The target is a TetR family transcriptional regulator C-terminal domain-containing protein from Streptomyces erythrochromogenes, and the binder is a nanobody. All structures and outcomes here come from computed predictions rather than measurements, and real binding may differ.

Target sequence: MLDHTVELLQAGVARGELRPGTDCEAAGREILAVMDGLQIQWVLAPASVDMPARLRGFLDRLLRDLSPA

Starting nanobody, numbered sequentially rather than by an antibody scheme: QVQLVESGGGVVQTGDSLMLSCTVSGHISSDNYMGWFRQTPRKQREFVAAISRSGDSTIYGNSVKGRFTVSRDNAKNMVYLRMNSLKPEDTAVYFCAVLDGTELFVLFPQLYDYWGQGTQVTVSS

Predicted structure:
Amino acid sequence: MLDHTVELLQAGVARGELRPGTDCEAAGREILAVMDGLQIQWVLAPASVDMPARLRGFLDRLLRDLSPA
Amino acid sequence: QVQLVESGGGVVQTGDSLMLSCTVSGHISSDNYMGWFRQTPRKQREFVAAISRSGDSTIYGNSVKGRFTVSRDNAKNMVYLRMNSLKPEDTAVYFCAVLDGTELFVLFPQLYDYWGQGTQVTVSS
């Protein structure tokens, strides 16, 4: 999972969709950490967490932060 | 309401080829990806392949790259998975699914909005 996530981030950098010099390993680890944390919260209290919406919101903000200037 | 129906599963021998189909009905986003996942009884769903609406972007899981090809026919609302050089470890239930999102999102089954019921593929040694 981590290796493949990093590969897709690196492809985004190569296509100019993400900022040159992006630390793709760090970003990939952050994505997986958020997913794991949301999954645990969902397991403990499914009705209190809209996991798809929360994960999508996080990814949208992260990708915006990593976009070229 | 979106409905997805997989077909083409079956029992085959090591080295065989098989093509799965996914029929998509209902209204889906113009910026969709179609994904294929597979699952064995004791494991989480594994990403197999994904294809963009235009067909210009294809992504493959490392265990199937070079052996499997994903394609789509938008006029027929069909998505296909051609599986060549099949191995016993490819034995699984195969699911198609629809994603509204960007390329990075294809890896995460939690982000797919609609799923098919699955079709069994069994590869004998």
């Amino acid at each position: 999972m981590l290796d493949h996530t990093v590969e897709l981030l690196q492809a985004g950098v190569a296509r100019g969709e993400l900022r040159p010099g992006t630390d793709c390993e760090a970003a990939g680890r952050e994505i997986l950490a958020v997913m794991d944390g949301l999954q645990i919260q969902w397991v403990l209290a499914p009705a209190s967490v809209d996991m798809p919406a929360r994960l999508r919101g996080f990814l949208d903000r992260l990708l915006r932060d990593l976009s070229p200037a | 309401q979106v409905q997805l129906v997989e077909s083409g599963g079956g029992v085959v021998q090591t080295g065989d080829s098989l093509m799965l189909s996914c029929t998509v009905s209902g209204h889906i986003s113009s910026d969709n990806y179609m994904g294929w996942f597979r699952q064995t009884p004791r494991k989480q769903r594994e990403f197999v392949a994904a294809i963009s609406r235009s067909g210009d972007s294809t992504i493959y899981g490392n265990s199937v790259k070079g052996r499997f090809t994903v394609s789509r026919d938008n006029a027929k609302n069909m998505v296909y998975l051609r599986m060549n050089s099949l191995k016993p470890e490819d034995t699984a239930v195969y699911f198609c699914a629809v994603l509204d999102g960007t390329e990075l999102f294809v890896l995460f089954p939690q982000l797919y909005d609609y799923w098919g019921q699955g079709t069994q593929v069994t590869v004998s040694s």

The nanobody meets a largely helical surface, mostly through its CDR3 loop. Its L104, F105, L107, F108 and L111 cover a greasy patch that includes target L8, L9, I31, M35, L55, L59 and L63, while its E103 forms a salt bridge with target R15. Outside that loop, I59 in CDR2 and framework F47 rest against target L8 and H4, respectively. Every replacement below is in the nanobody, made on the best design so far, and positions are in CDR3 unless noted.

The first mutant has D to A at position 100 and F to Y at position 108. The backbone of D100 hydrogen-bonds to target R56, and F108 lies against target I31 and M35. Does this improve the fit?

Result: No, predicted binding worsens. A100 keeps the backbone bond. Y108 leaves target I31, touches M1 and hydrogen-bonds to T5, so its hydroxyl may draw the ring away from a greasy seat.

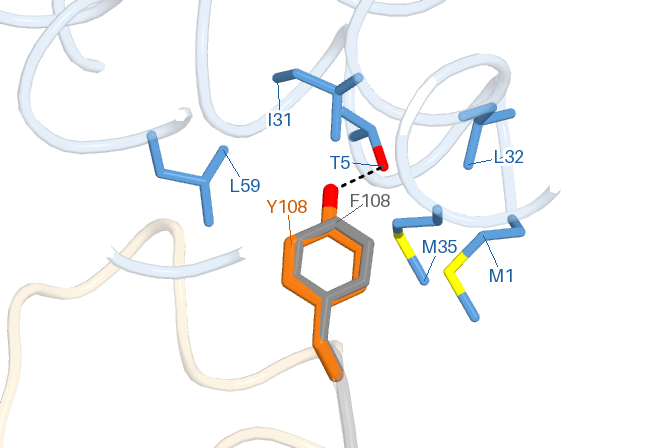
F to Y at position 108 near target M1, T5, I31 and M35, with the old side chain gray, the new one orange and target residues blue. Each close-up shows one of several predicted models, with close polar atoms joined by dashes; the text counts only contacts that most of the models share.

Next come D to G at position 100, the backbone partner of target R56, and L to S at position 107, which covers target H4, T5 and L8. Would these be worth keeping?

Result: No, predicted binding declines sharply, and the nanobody cannot be placed reliably. Serine offers little nonpolar surface and glycine may loosen the loop; either could be responsible.

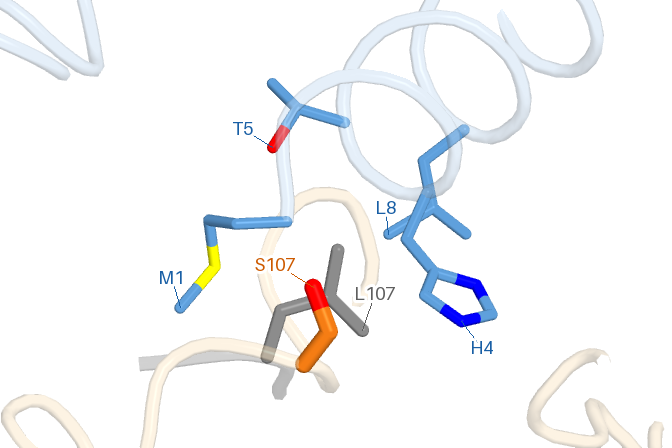
L to S at position 107, with target H4, T5 and L8.

Take F to L at position 105, which touches target R56 and L59, and L to M at position 111, which touches target L55. Is this a neutral change?

Result: No, it is predicted to be detrimental. M111 adds target P52 and R56, and nanobody Q110 gains a hydrogen bond to target Q39, but L105 holds only L59. The lost aromatic ring may outweigh those gains.

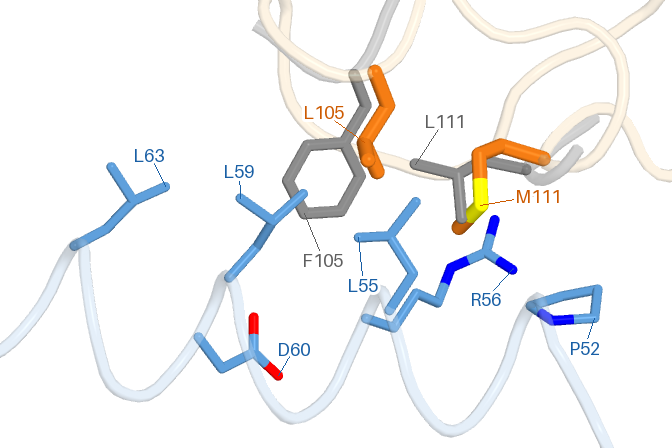
F to L at position 105 and L to M at position 111, with target P52, L55, R56 and L59.

Now try I to T at position 59, in CDR2 against target L8, and F to Y at position 105, against target R56 and L59. Does stronger binding follow?

Result: Yes, stronger binding is predicted, and this becomes the best design so far. T59 hydrogen-bonds to target H4. Y105 keeps the ring's contacts, reaches target L63 and hydrogen-bonds to the side chain and backbone of D60. Nanobody K65 also pairs with target E7. Both new hydroxyls find polar partners, so either may contribute.

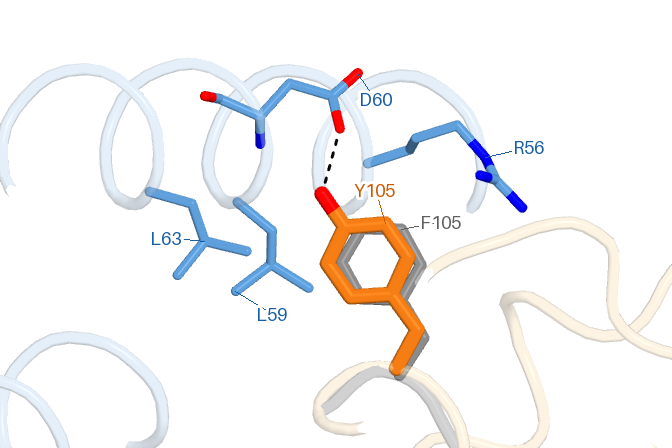
F to Y at position 105, with target R56, L59, D60 and L63.

Consider L to P at position 104, which meets target L9 and L63, and F to W at position 108, which now meets target I31, M35, L55 and L59. Which way does binding move?

Result: Steeply downward in the prediction, with no dependable binding position. Proline restricts the backbone and tryptophan needs more room, so together they may distort the loop.

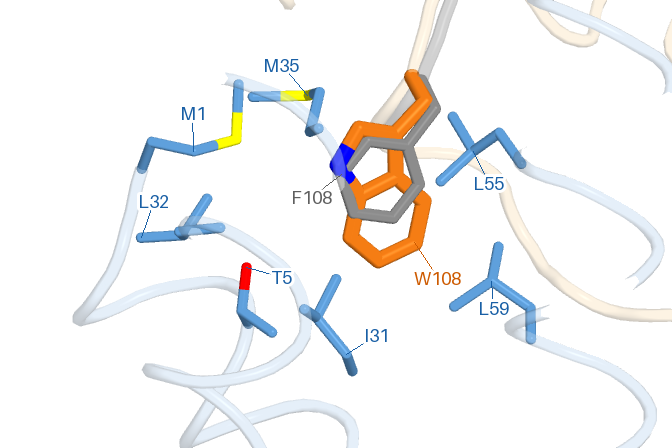
F to W at position 108, with target I31, M35, L55 and L59.

Suppose we make L to N at position 104, beside target L9 and L63, and L to F at position 107, beside target H4, T5 and L8. Is complementarity improved?

Result: No, predicted binding is much worse, and the placement is uncertain. A polar amide probably suits the target's leucines poorly, and a rigid ring may not fit at 107.

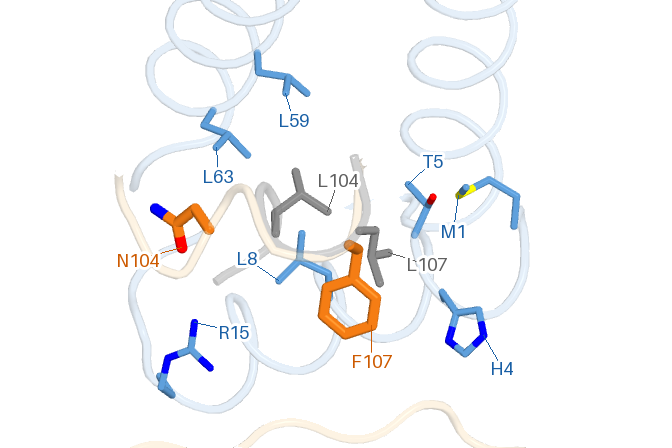
L to N at position 104 and L to F at position 107, with target H4, T5, L8 and L63.

The next mutant has T to H at position 59, the CDR2 partner of target H4, and E to D at position 103, which touches target L8 and pairs with R15. Are these worth adopting?

Result: No, binding is expected to decline. H59 touches target L8 but loses the bond to H4. The shorter D103 keeps the salt bridge, yet leaves L8 and sits near target E17, where like charges may repel.

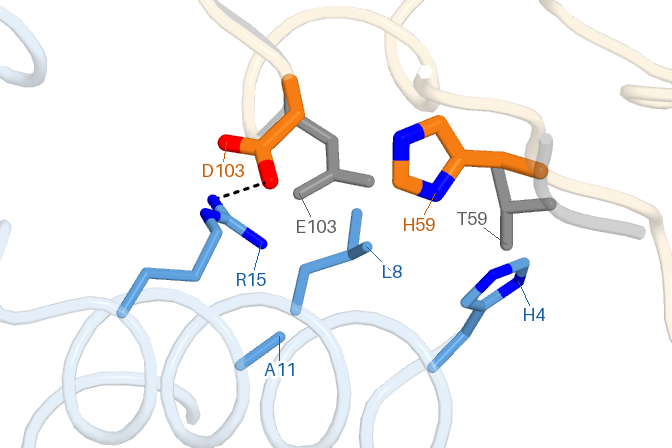
T to H at position 59 and E to D at position 103, with target H4, L8 and R15.

Try L to Q at position 99, which only grazes target R56, and E to I at position 103, the partner of target L8 and R15. Is binding indifferent to them?

Result: No, the predicted harm is large. Q99 makes no consistent contact, and I103 keeps target L8 but cannot pair with R15. Nanobody Y105 also loses target L63 and its bond to the D60 backbone. The missing charge is a plausible cause, though Q99 could disturb the loop.

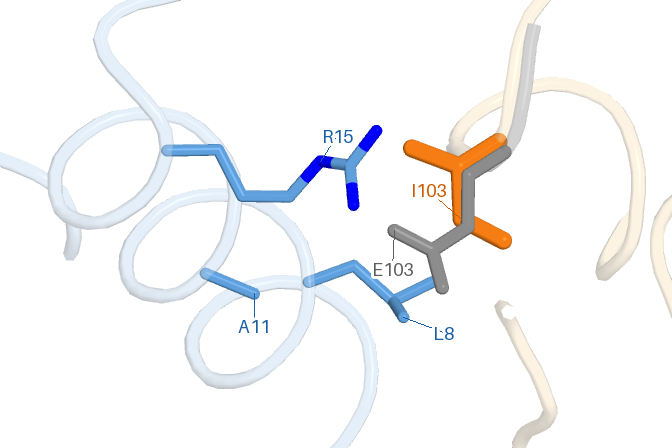
E to I at position 103, with target L8, A11 and R15.

Here we make T to L at position 59, bonded from CDR2 to target H4, and L to M at position 107, over target H4, T5 and L8. Does this beat the best design so far?

Result: No, predicted binding weakens greatly. L59 trades the hydrogen bond for contact with target L8, M107 loses target T5, and nanobody F47 leaves target H4. The hold on this helix seems to loosen.

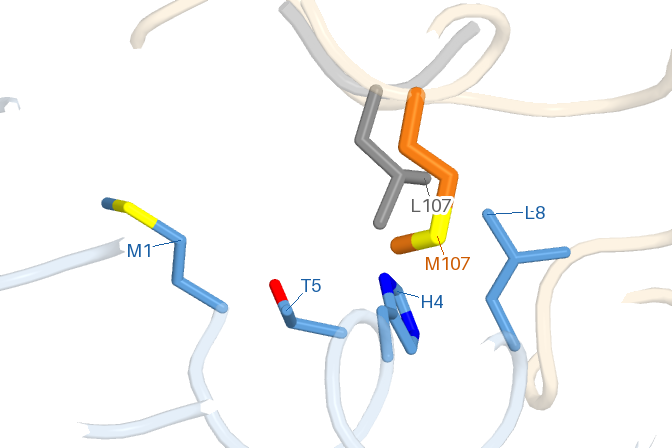
L to M at position 107, with target H4, T5 and L8.

Now pair T to L at position 59, again the partner of target H4, with T to Y at position 102, which skims target L63. In which direction does binding change?

Result: Downward, by prediction. Y102 settles against target L63, but the bond to H4 and the salt bridge to E7 disappear. The fall is smaller than in the previous mutant, suggesting that M107 was costly there, although Y102 may compensate here.

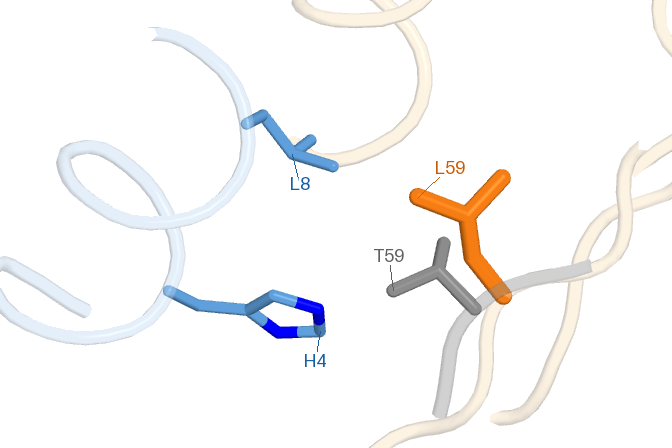
T to L at position 59, with target H4 and L8.

Take L to Y at position 107, over target H4, T5 and L8, and F to W at position 108, among target I31, M35, L55 and L59. Do larger rings improve the fit?

Result: No, modelled binding worsens greatly. W108 keeps the same neighbors. Y107 hydrogen-bonds to target H4 but loses T5, while nanobody T59 loses its own bond to H4. Crowding is possible, though the contacts do not explain so large a fall.

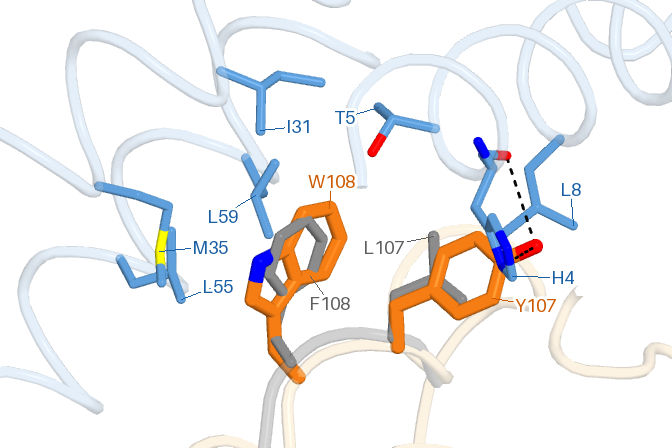
L to Y at position 107 and F to W at position 108, with target H4, L8, I31 and M35.

Next are L to Q at position 104, against target L9 and L63, and Y to D at position 105, against target R56, L59, D60 and L63. Would you keep them?

Result: No, predicted binding drops steeply, and no trustworthy complex emerges. Both put polar groups on a greasy surface, and D105 may also repel target D60.

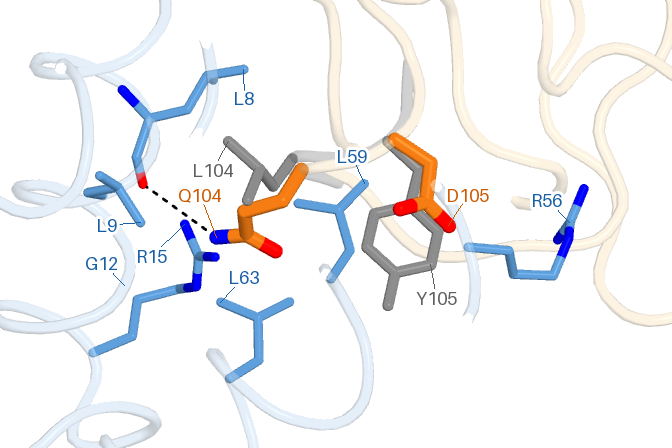
L to Q at position 104 and Y to D at position 105, with target L9, R56, L59 and L63.

Consider D to V at position 100, whose backbone binds target R56, and L to Y at position 104, beside target L9 and L63. Is the effect neutral?

Result: No, it is computed to be detrimental. Y104 adds target L8, G12 and L18 and hydrogen-bonds to R15 and E17, but V100 loses the bond to R56. That loss, or the cost of fitting the ring, may outweigh the wider contact.

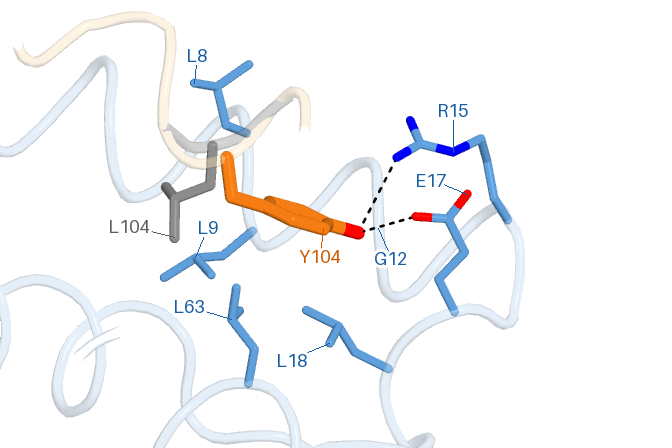
L to Y at position 104, with target L8, L9, R15, E17 and L63.

This mutant has L to V at position 99, at the fringe of target R56, and L to V at position 104, against target L9 and L63. Does it bind more strongly?

Result: Yes, according to the prediction, and it becomes the best design so far. V99 stays marginal, while V104 sits on target L8 and L9. Nanobody T59, T102 and F108 gain target L8, L63 and L32, respectively, although F108 leaves L59 and the E7 salt bridge goes. The smaller side chains may let the loop settle better, but neither can be credited alone.

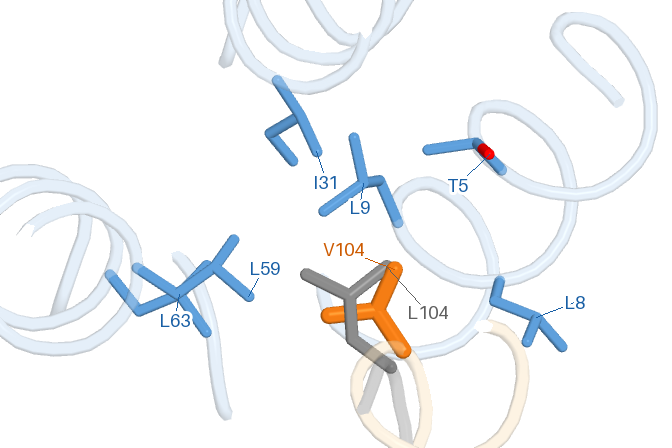
L to V at position 104, with target L8, L9 and L63.

Try D to E at position 100, backbone-bonded to target R56, and V to P at position 104, on target L8 and L9. Which way does binding go?

Result: Predicted binding deteriorates. E100 keeps the bond, but P104 only brushes the leucines, and nanobody T102 leaves target L63. Proline probably fills this spot less well.

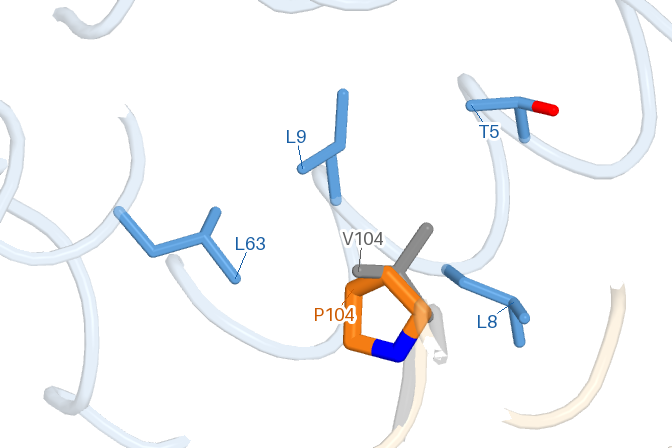
V to P at position 104, with target L8, L9 and L63.

Now make T to F at position 102, against target L63, and V to L at position 104, against target L8 and L9. Does the interface fit better?

Result: No, predicted binding is about unchanged, so the best design so far stays. F102 keeps target L63, and L104 meets T5, L9 and L63. Either aliphatic residue seems workable at 104, unless the replacements offset each other.

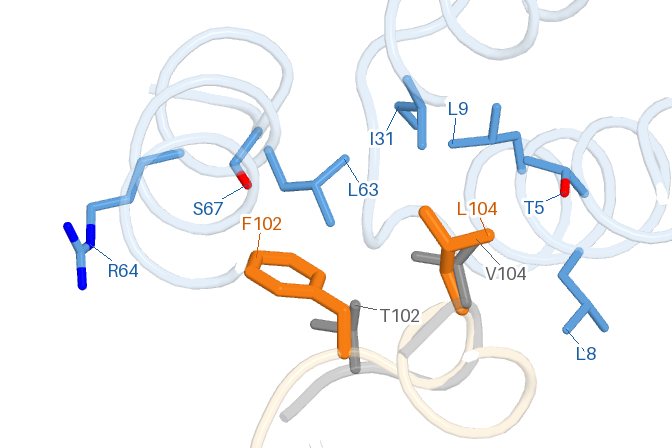
T to F at position 102 and V to L at position 104, with target T5, L8, L9 and L63.

Suppose we adopt T to Y at position 59, which contacts target H4 and L8 from CDR2, and D to Q at position 113, which grazes target R56. Are they worth retaining?

Result: No, a large decline is predicted. Q113 stays peripheral, and Y59 keeps only target L8. Nanobody N62 takes up target H4 as F47 leaves it, while T102 and V104 also lose contacts. The bulky ring may shift the nanobody, though removing a charge near R56 could matter too.

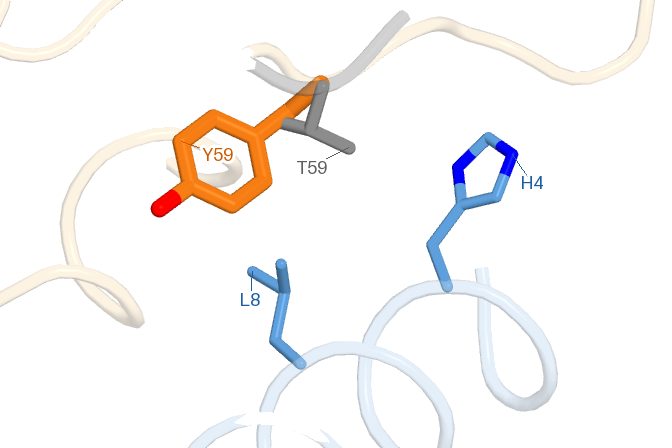
T to Y at position 59, with target H4 and L8.

Take L to I at position 107, over target H4, T5 and L8, and L to F at position 111, which now touches target L55, R56 and L59 and bonds to R56 through its backbone. Is this neutral?

Result: No, it is predicted to be very detrimental. Both keep their neighbors, and I107 adds target M1. However, the bond from 111 to R56 is lost, as is that from nanobody Y105 to the target D60 backbone. The new shapes may pull the loop out of alignment.

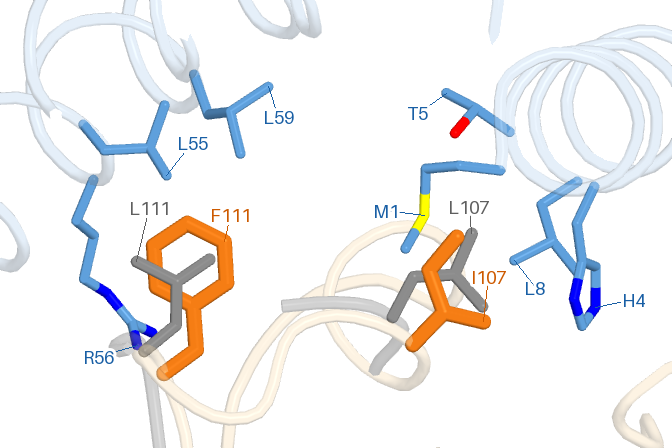
L to I at position 107 and L to F at position 111, with target H4, L8, L55 and R56.

The best design overall carries I to T at position 59, L to V at positions 99 and 104, and F to Y at position 105. It is predicted to bind better than the start, with moderate confidence in the modelled interface.

Final sequence: QVQLVESGGGVVQTGDSLMLSCTVSGHISSDNYMGWFRQTPRKQREFVAAISRSGDSTTYGNSVKGRFTVSRDNAKNMVYLRMNSLKPEDTAVYFCAVVDGTEVYVLFPQLYDYWGQGTQVTVSS

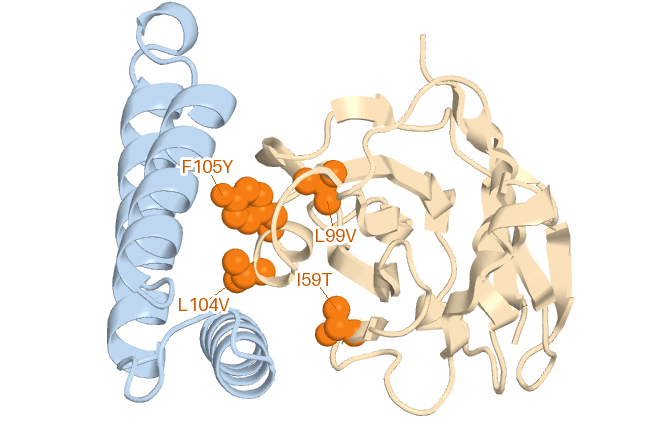
The whole final complex, with the target pale blue, the nanobody pale orange and side chains that differ from the start as orange spheres.

Because replacements came in pairs, preferences at single positions remain inferences. The predictions favor a CDR3 with closely fitting nonpolar side chains: valine or leucine at 104 by target L9, leucine at 107 over H4, T5 and L8, phenylalanine at 108 by I31 and M35, and leucine at 111 by L55. Around this core they favor polar groups with partners: threonine at 59 for target H4, glutamate at 103 for R15, tyrosine at 105 for D60, and backbone bonds from 100 and 111 to R56. Position 102 appears more tolerant. They argue against proline or polar residues at 104, larger rings at 108 and bulky residues at 59, and every mutant that replaced L107 fared far worse. Added contacts are not in themselves a gain, especially when existing hydrogen bonds are given up.